Scientist: The target is an ester cyclase from an Anaerolineales bacterium, possibly just one domain, and the binder is a nanobody, numbered sequentially along its chain.

Target: MTPEEKMALVKGLILSRDVEAARQHPGLAEEIPMLQMLAIAFSDVEVAVPLQFCDGDWVATQAIYHQTHTGSFMGIPATNKRIKTEVLMFHRVVDGKIVQQHSQANSAEMMGELGALRRFDH

Starting design: EVQLVESGGGLVQPGGSLRLSCVGSGRTLSDYLLGWYRQAPGQEPEFLARILLNGITYYADSVKGRFTISRDLAKSTVYLQMDYLKPEDTAVYYCNAFDVNRLRPAWGQGTQVTVSS

How does it sit?

Colleague: The structures and outcomes here are all computed, not measured. The binder's F47, R50, L52 and Y58 meet the target loop running from M74 to P77, and its L53 touches target A116. In CDR3, F98 lies against target M34, F73 and M74, and V100 against M111. Binder N101 makes a backbone hydrogen bond with target A105, and binder R104 forms a salt bridge with target E31.

Scientist: What does R50E, in CDR2, do?

Colleague: The predicted effect is negative. Arginine rests on target M74 and hydrogen-bonds to its backbone, whereas glutamate yields no reliable pose. A negative charge may be unwelcome beside the loop's backbone oxygens. We keep the starting design.

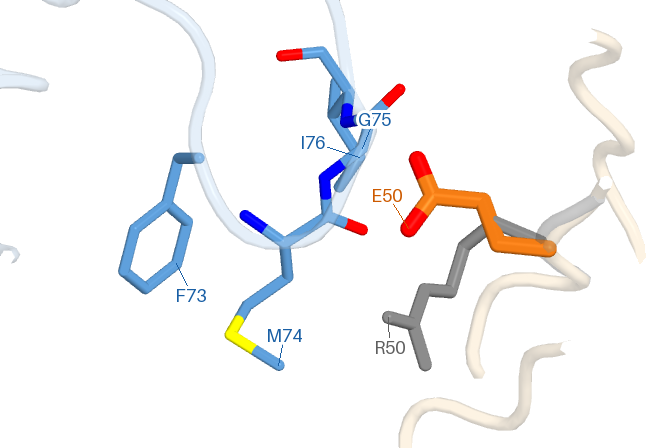
R50E, overlaid on the earlier pose near target F73 to I76, with the old side chain gray, the new one orange and target residues blue. In every panel, a dashed line is a polar contact in that particular model; some don't hold up in repeat predictions, and the text doesn't count them.

Scientist: And R50S?

Colleague: The predicted effect is positive, so this becomes the working design. Serine keeps both the hydrogen bond and the contact with target M74, while the binder's L33 and F47 now reach that methionine too. A small side chain probably lets its neighbors close in.

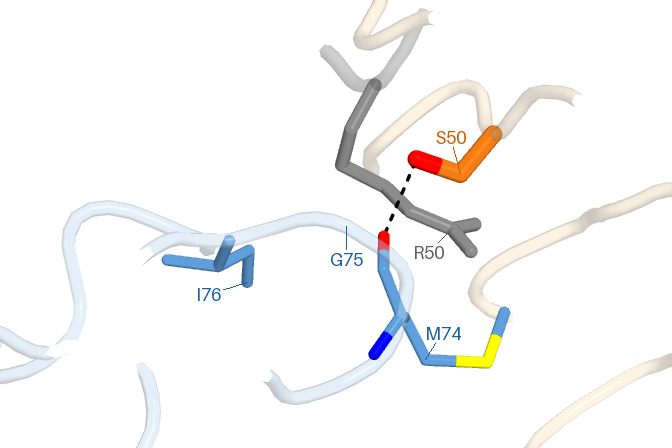
R50S beside target M74, G75 and I76.

Scientist: What about L53I/F98L/P105G, spanning CDR2 and CDR3?

Colleague: The predicted effect is strongly positive, and all three carry forward. I53 trades target L117 for A116 and R118. L98 keeps phenylalanine's contacts with target M37, F73 and M74, and adds P33 and M34, which the proline used to touch. G105 makes a backbone hydrogen bond with target E30, plausibly using the amide hydrogen that proline lacks. Binder D31 also gains a salt bridge to target R118. With the replacements arriving together, none can take sole credit.

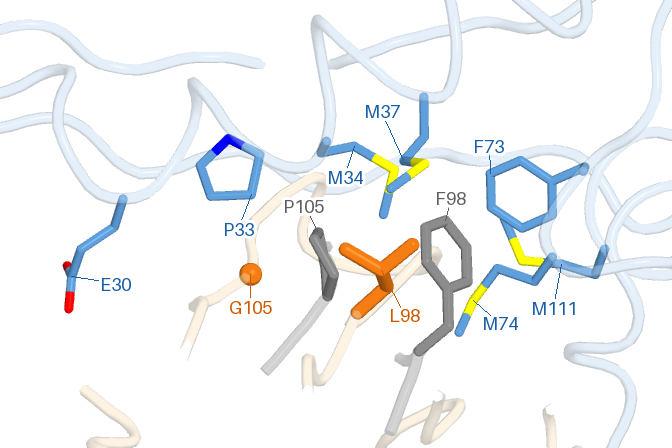
F98L and P105G with target E30, P33, M34, M37, F73 and M74.

Scientist: How does S50Y/I53N/N101T fare?

Colleague: Its predicted effect is strongly negative. No dependable pose emerges to compare with the old contacts of S50 with target M74, I53 with A116 and R118, and N101 with Q104 and A105. Tyrosine may crowd the M74 loop, but the other replacements could contribute.

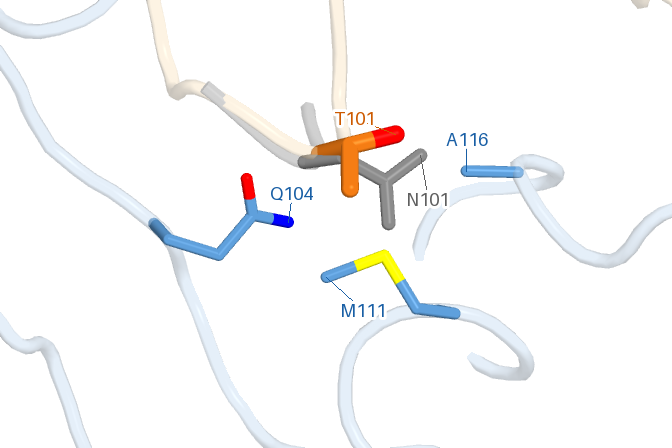
N101T, overlaid on the earlier pose near target Q104, M111 and A116.

Scientist: Suppose we take S50R/L98F/R102H?

Colleague: That has a large negative predicted effect. In CDR3, H102 hydrogen-bonds to target Q104, which arginine only grazed, and R50 still bonds to the M74 backbone. But F98 lacks leucine's contacts with target P33 and M37, and binder Y37 leaves M37 too. Poorer nonpolar packing may outweigh the new bond, though the replacements cannot be judged separately.

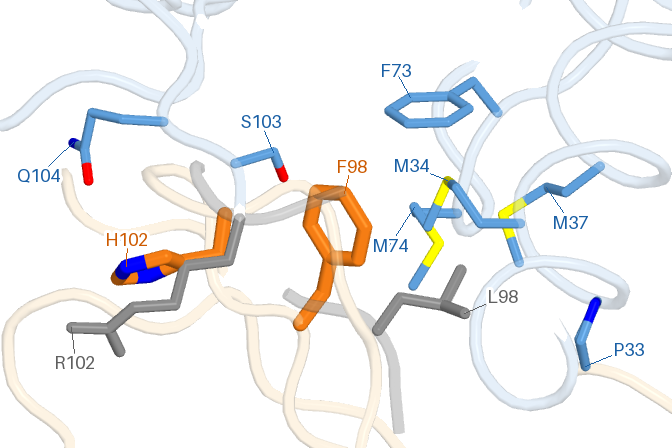
L98F and R102H with target P33, M34, M37, F73, M74, S103 and Q104.

Scientist: What happens with G35L, in CDR1?

Colleague: The predicted effect is negative by a wide margin. Leucine presses on target M74, which glycine hardly reaches, but binder S50 loses its packing there, L33 leaves target F73, and the D31 salt bridge disappears. The space over glycine is probably needed to seat the target loop.

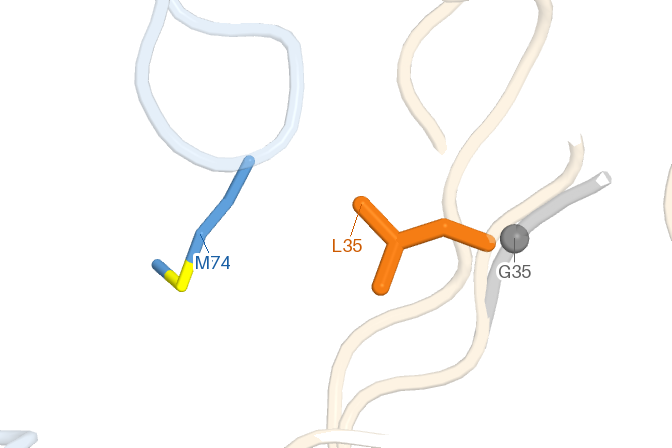
G35L next to target M74.

Scientist: And G105N, in CDR3?

Colleague: Here the predicted effect is strongly negative. The backbone hydrogen bond to target E30 goes, and asparagine only brushes P33, M34 and M37. Asparagine has an amide hydrogen too, so glycine's small size or flexibility probably matters for approaching this helix.

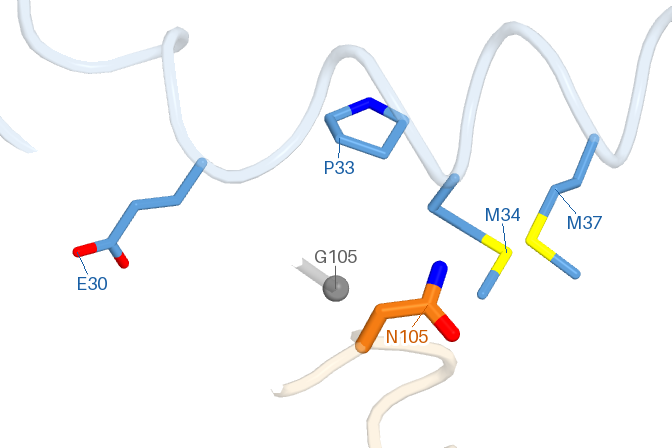
G105N with target E30, P33, M34 and M37.

Scientist: Does L33I, in CDR1, change anything?

Colleague: The predicted effect is about neutral. Leucine touches target F73, M74, G115 and A116, while isoleucine keeps only M74. Those other contacts seem dispensable here. The working design retains leucine.

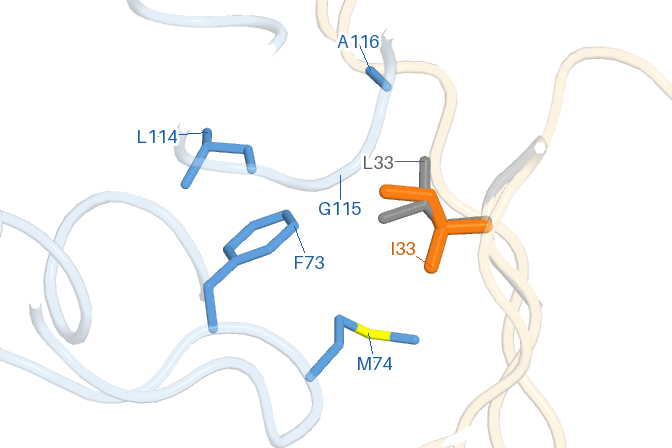
L33I with target F73, M74, L114, G115 and A116.

Scientist: What comes of S50Q?

Colleague: A large negative predicted effect. Glutamine hydrogen-bonds to the backbone of target G75 instead of M74, and the pose shifts. Binder F47 loses M74, and D31 loses R118. Being polar and uncharged is apparently not enough, and serine's short reach seems to suit this loop.

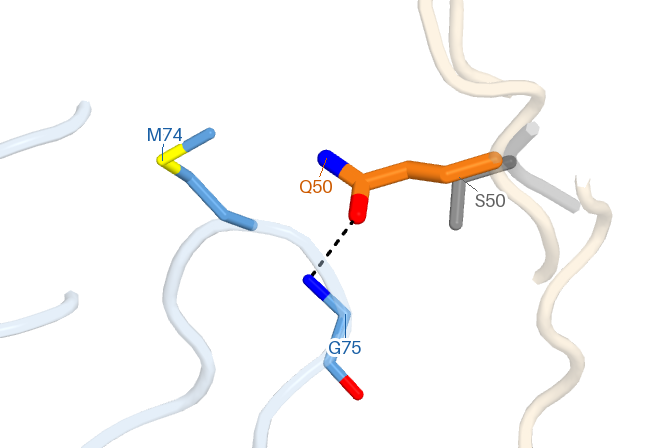
S50Q beside target M74 and G75.

Scientist: How about L98Y?

Colleague: The predicted effect is negative. Tyrosine keeps leucine's contacts with target P33, M34, M37 and M74 but loses F73, and binder Y37 comes away from M37. A rigid ring with a polar tip probably fits this nonpolar patch less well.

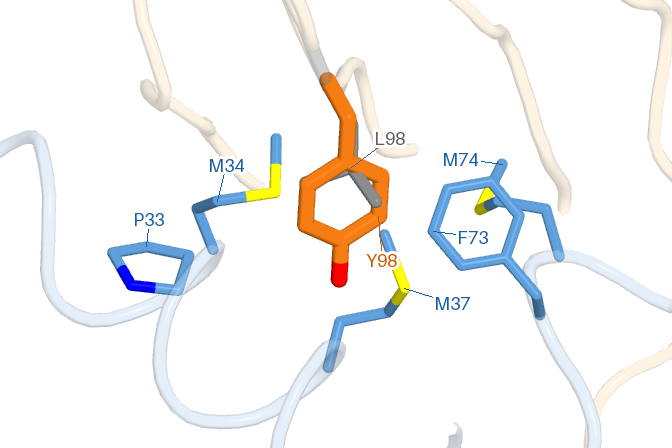
L98Y among target P33, M34, M37, F73 and M74.

Scientist: Where does S50F/L98V/R104Y leave us?

Colleague: With a strongly negative predicted effect, and without a trustworthy pose. The replacements put a ring where serine bonded to target M74, shorten the leucine in the nonpolar patch, and remove an arginine that bonded to target E30 and Q101. Any of these could be responsible.

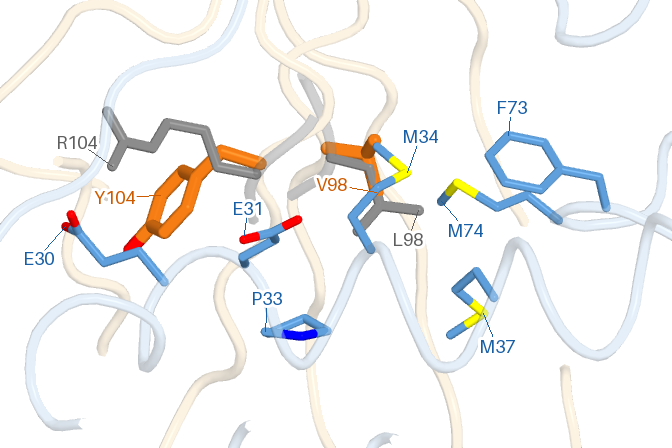
L98V and R104Y, overlaid on the earlier pose near target E30, E31, P33, M34, M37, F73 and M74.

Scientist: What does N101L, in CDR3, bring?

Colleague: Its predicted effect is positive, and it joins the working design. The backbone hydrogen bond with target A105 survives. A backbone bond to target Q104 gives way to packing against Q104 and M111, which suggests the site favors a nonpolar side chain. Meanwhile, the salt bridge to target E30 passes from binder R104 to R27.

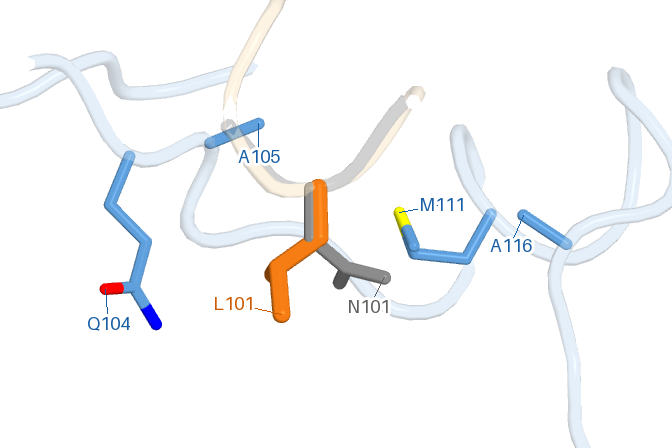
N101L with target Q104, A105, M111 and A116.

Scientist: And S30N, in CDR1?

Colleague: It is essentially neutral in the predictions. Both residues hydrogen-bond to target R118 through their backbone, so the side chain probably matters little. Binder I53 gains a backbone bond with target G115, to no evident benefit. Serine stays.

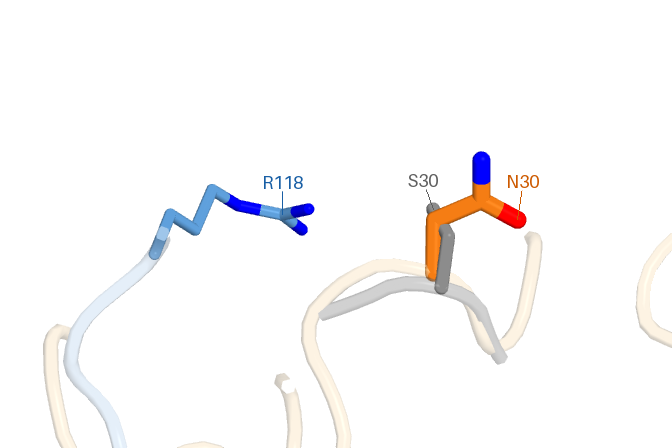
S30N beside target R118.

Scientist: What is the effect of N54D, in CDR2?

Colleague: The predicted effect is negligible. Asparagine only skims target L117, while aspartate meets R119 with a salt bridge, a backbone hydrogen bond and packing. The contacts don't explain the lack of gain, although charge pairs often add little when water competes for them. We keep asparagine.

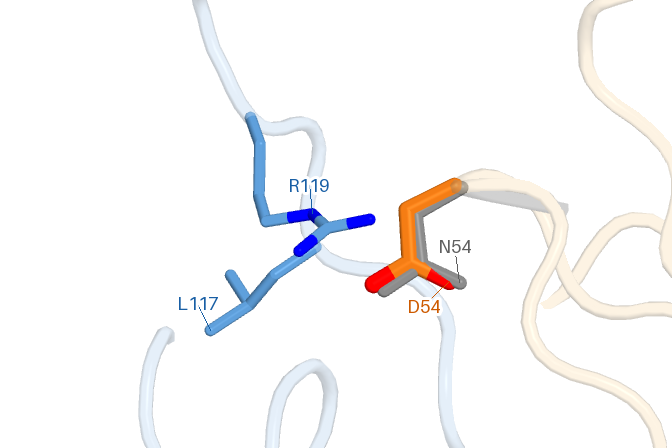
N54D with target L117 and R119.

Scientist: How does the design with L33I/Y58T/L103Y compare?

Colleague: The predicted effect is negative. I33 loses target F73 and A116. T58 retains G75 but cannot reach I76 and P77 as tyrosine did. In CDR3, Y103 keeps target V87 and A105, exchanging M34 and S103 for L38 and M110. Since L33I alone was neutral in an earlier design, suspicion falls on the other two, without distinguishing them.

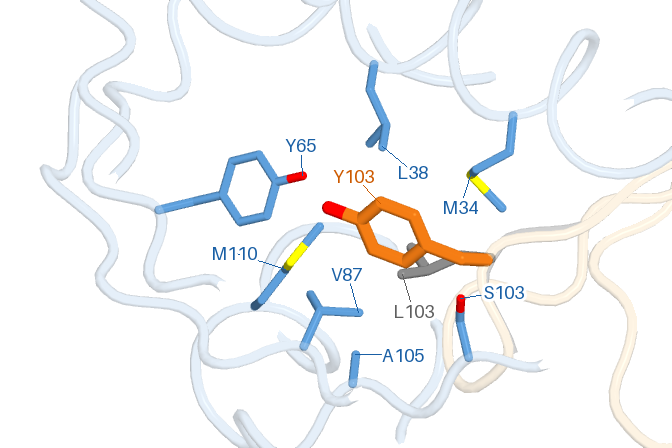
L103Y with target M34, L38, V87, S103, A105 and M110.

Scientist: What about S30A?

Colleague: The predicted effect is again about neutral. The backbone hydrogen bond to target R118 persists without serine's hydroxyl, as it did with asparagine. The working design is unchanged.

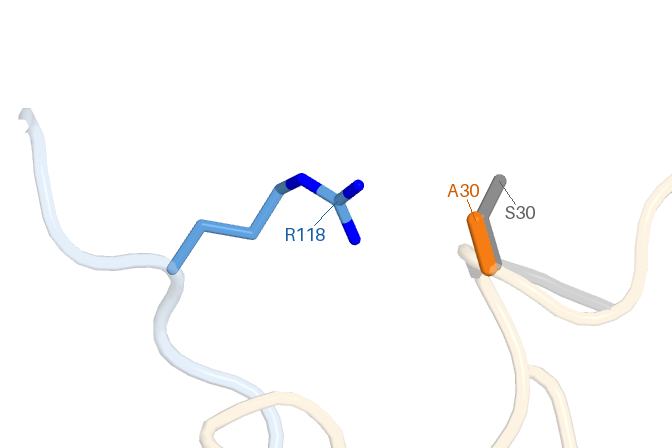
S30A beside target R118.

Scientist: And Y58F, in CDR2?

Colleague: There is no appreciable predicted effect. Phenylalanine covers target G75, I76 and P77 just as tyrosine does, which suggests the ring does the work and the hydroxyl is optional. Tyrosine remains.

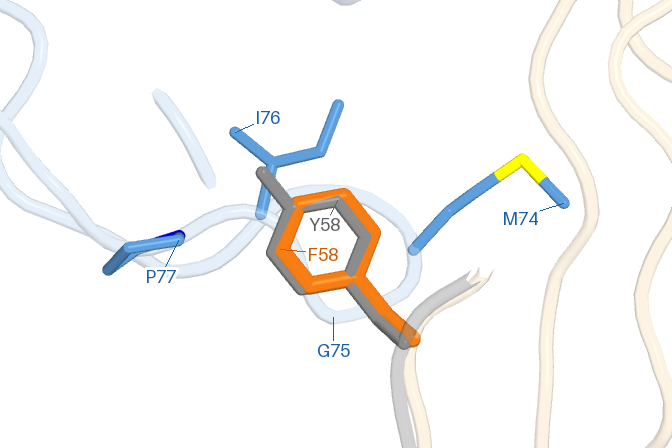
Y58F against target M74, G75, I76 and P77.

Scientist: What does L98K do?

Colleague: The predicted effect is strongly negative. Leucine nestles among target P33, M34, M37, F73 and M74, but with lysine no convincing pose forms. Burying a charge among those nonpolar side chains would probably be costly.

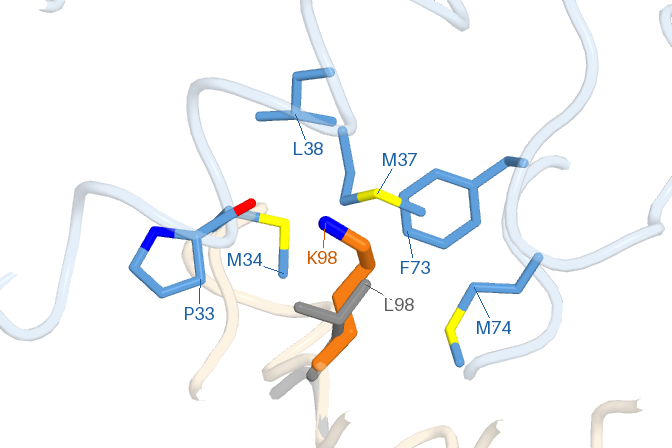
L98K, overlaid on the earlier pose near target P33, M34, M37, L38, F73 and M74.

Scientist: Which design comes out best overall?

Colleague: The one carrying R50S/L53I/F98L/N101L/P105G. It is predicted to be far better than the start, and its interface is modelled with confidence.

Final design: EVQLVESGGGLVQPGGSLRLSCVGSGRTLSDYLLGWYRQAPGQEPEFLASILINGITYYADSVKGRFTISRDLAKSTVYLQMDYLKPEDTAVYYCNALDVLRLRGAWGQGTQVTVSS

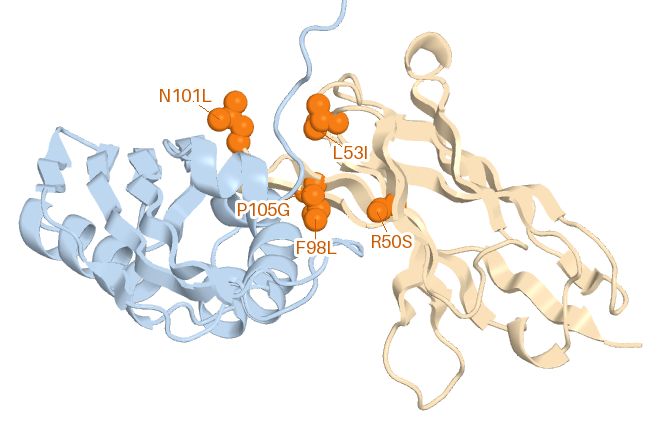
The whole final complex, with the target pale blue, the binder pale orange and side chains that differ from the start as orange spheres.

Scientist: So what does this target want from a binder?

Colleague: The predictions favor nonpolar packing held in place by backbone hydrogen bonds. Leucine at binder position 98 bridges the target's P33, M34 and M37 to its F73 and M74. Leucine at 101 packs against target Q104 and M111 while bonding to the A105 backbone. Binder V100 and L103 cover neighboring surface, and I53 meets target A116 and R118, although their individual contributions are not isolated.

Small residues matter too. The predictions favor serine at binder position 50 and glycine at 35, both beside target M74, and glycine at 105, bonded to target E30. Either phenylalanine or tyrosine serves at 58, over target G75 to P77. Binder positions 30, 33 and 54 tolerate the modest replacements tried there.

The predictions argue against long or acidic side chains at 50, added bulk at 35 or 105, and tyrosine or a charge such as lysine's at 98. An extra salt bridge at the edge brings no predicted gain, so the priority is a close fit around the target's methionines.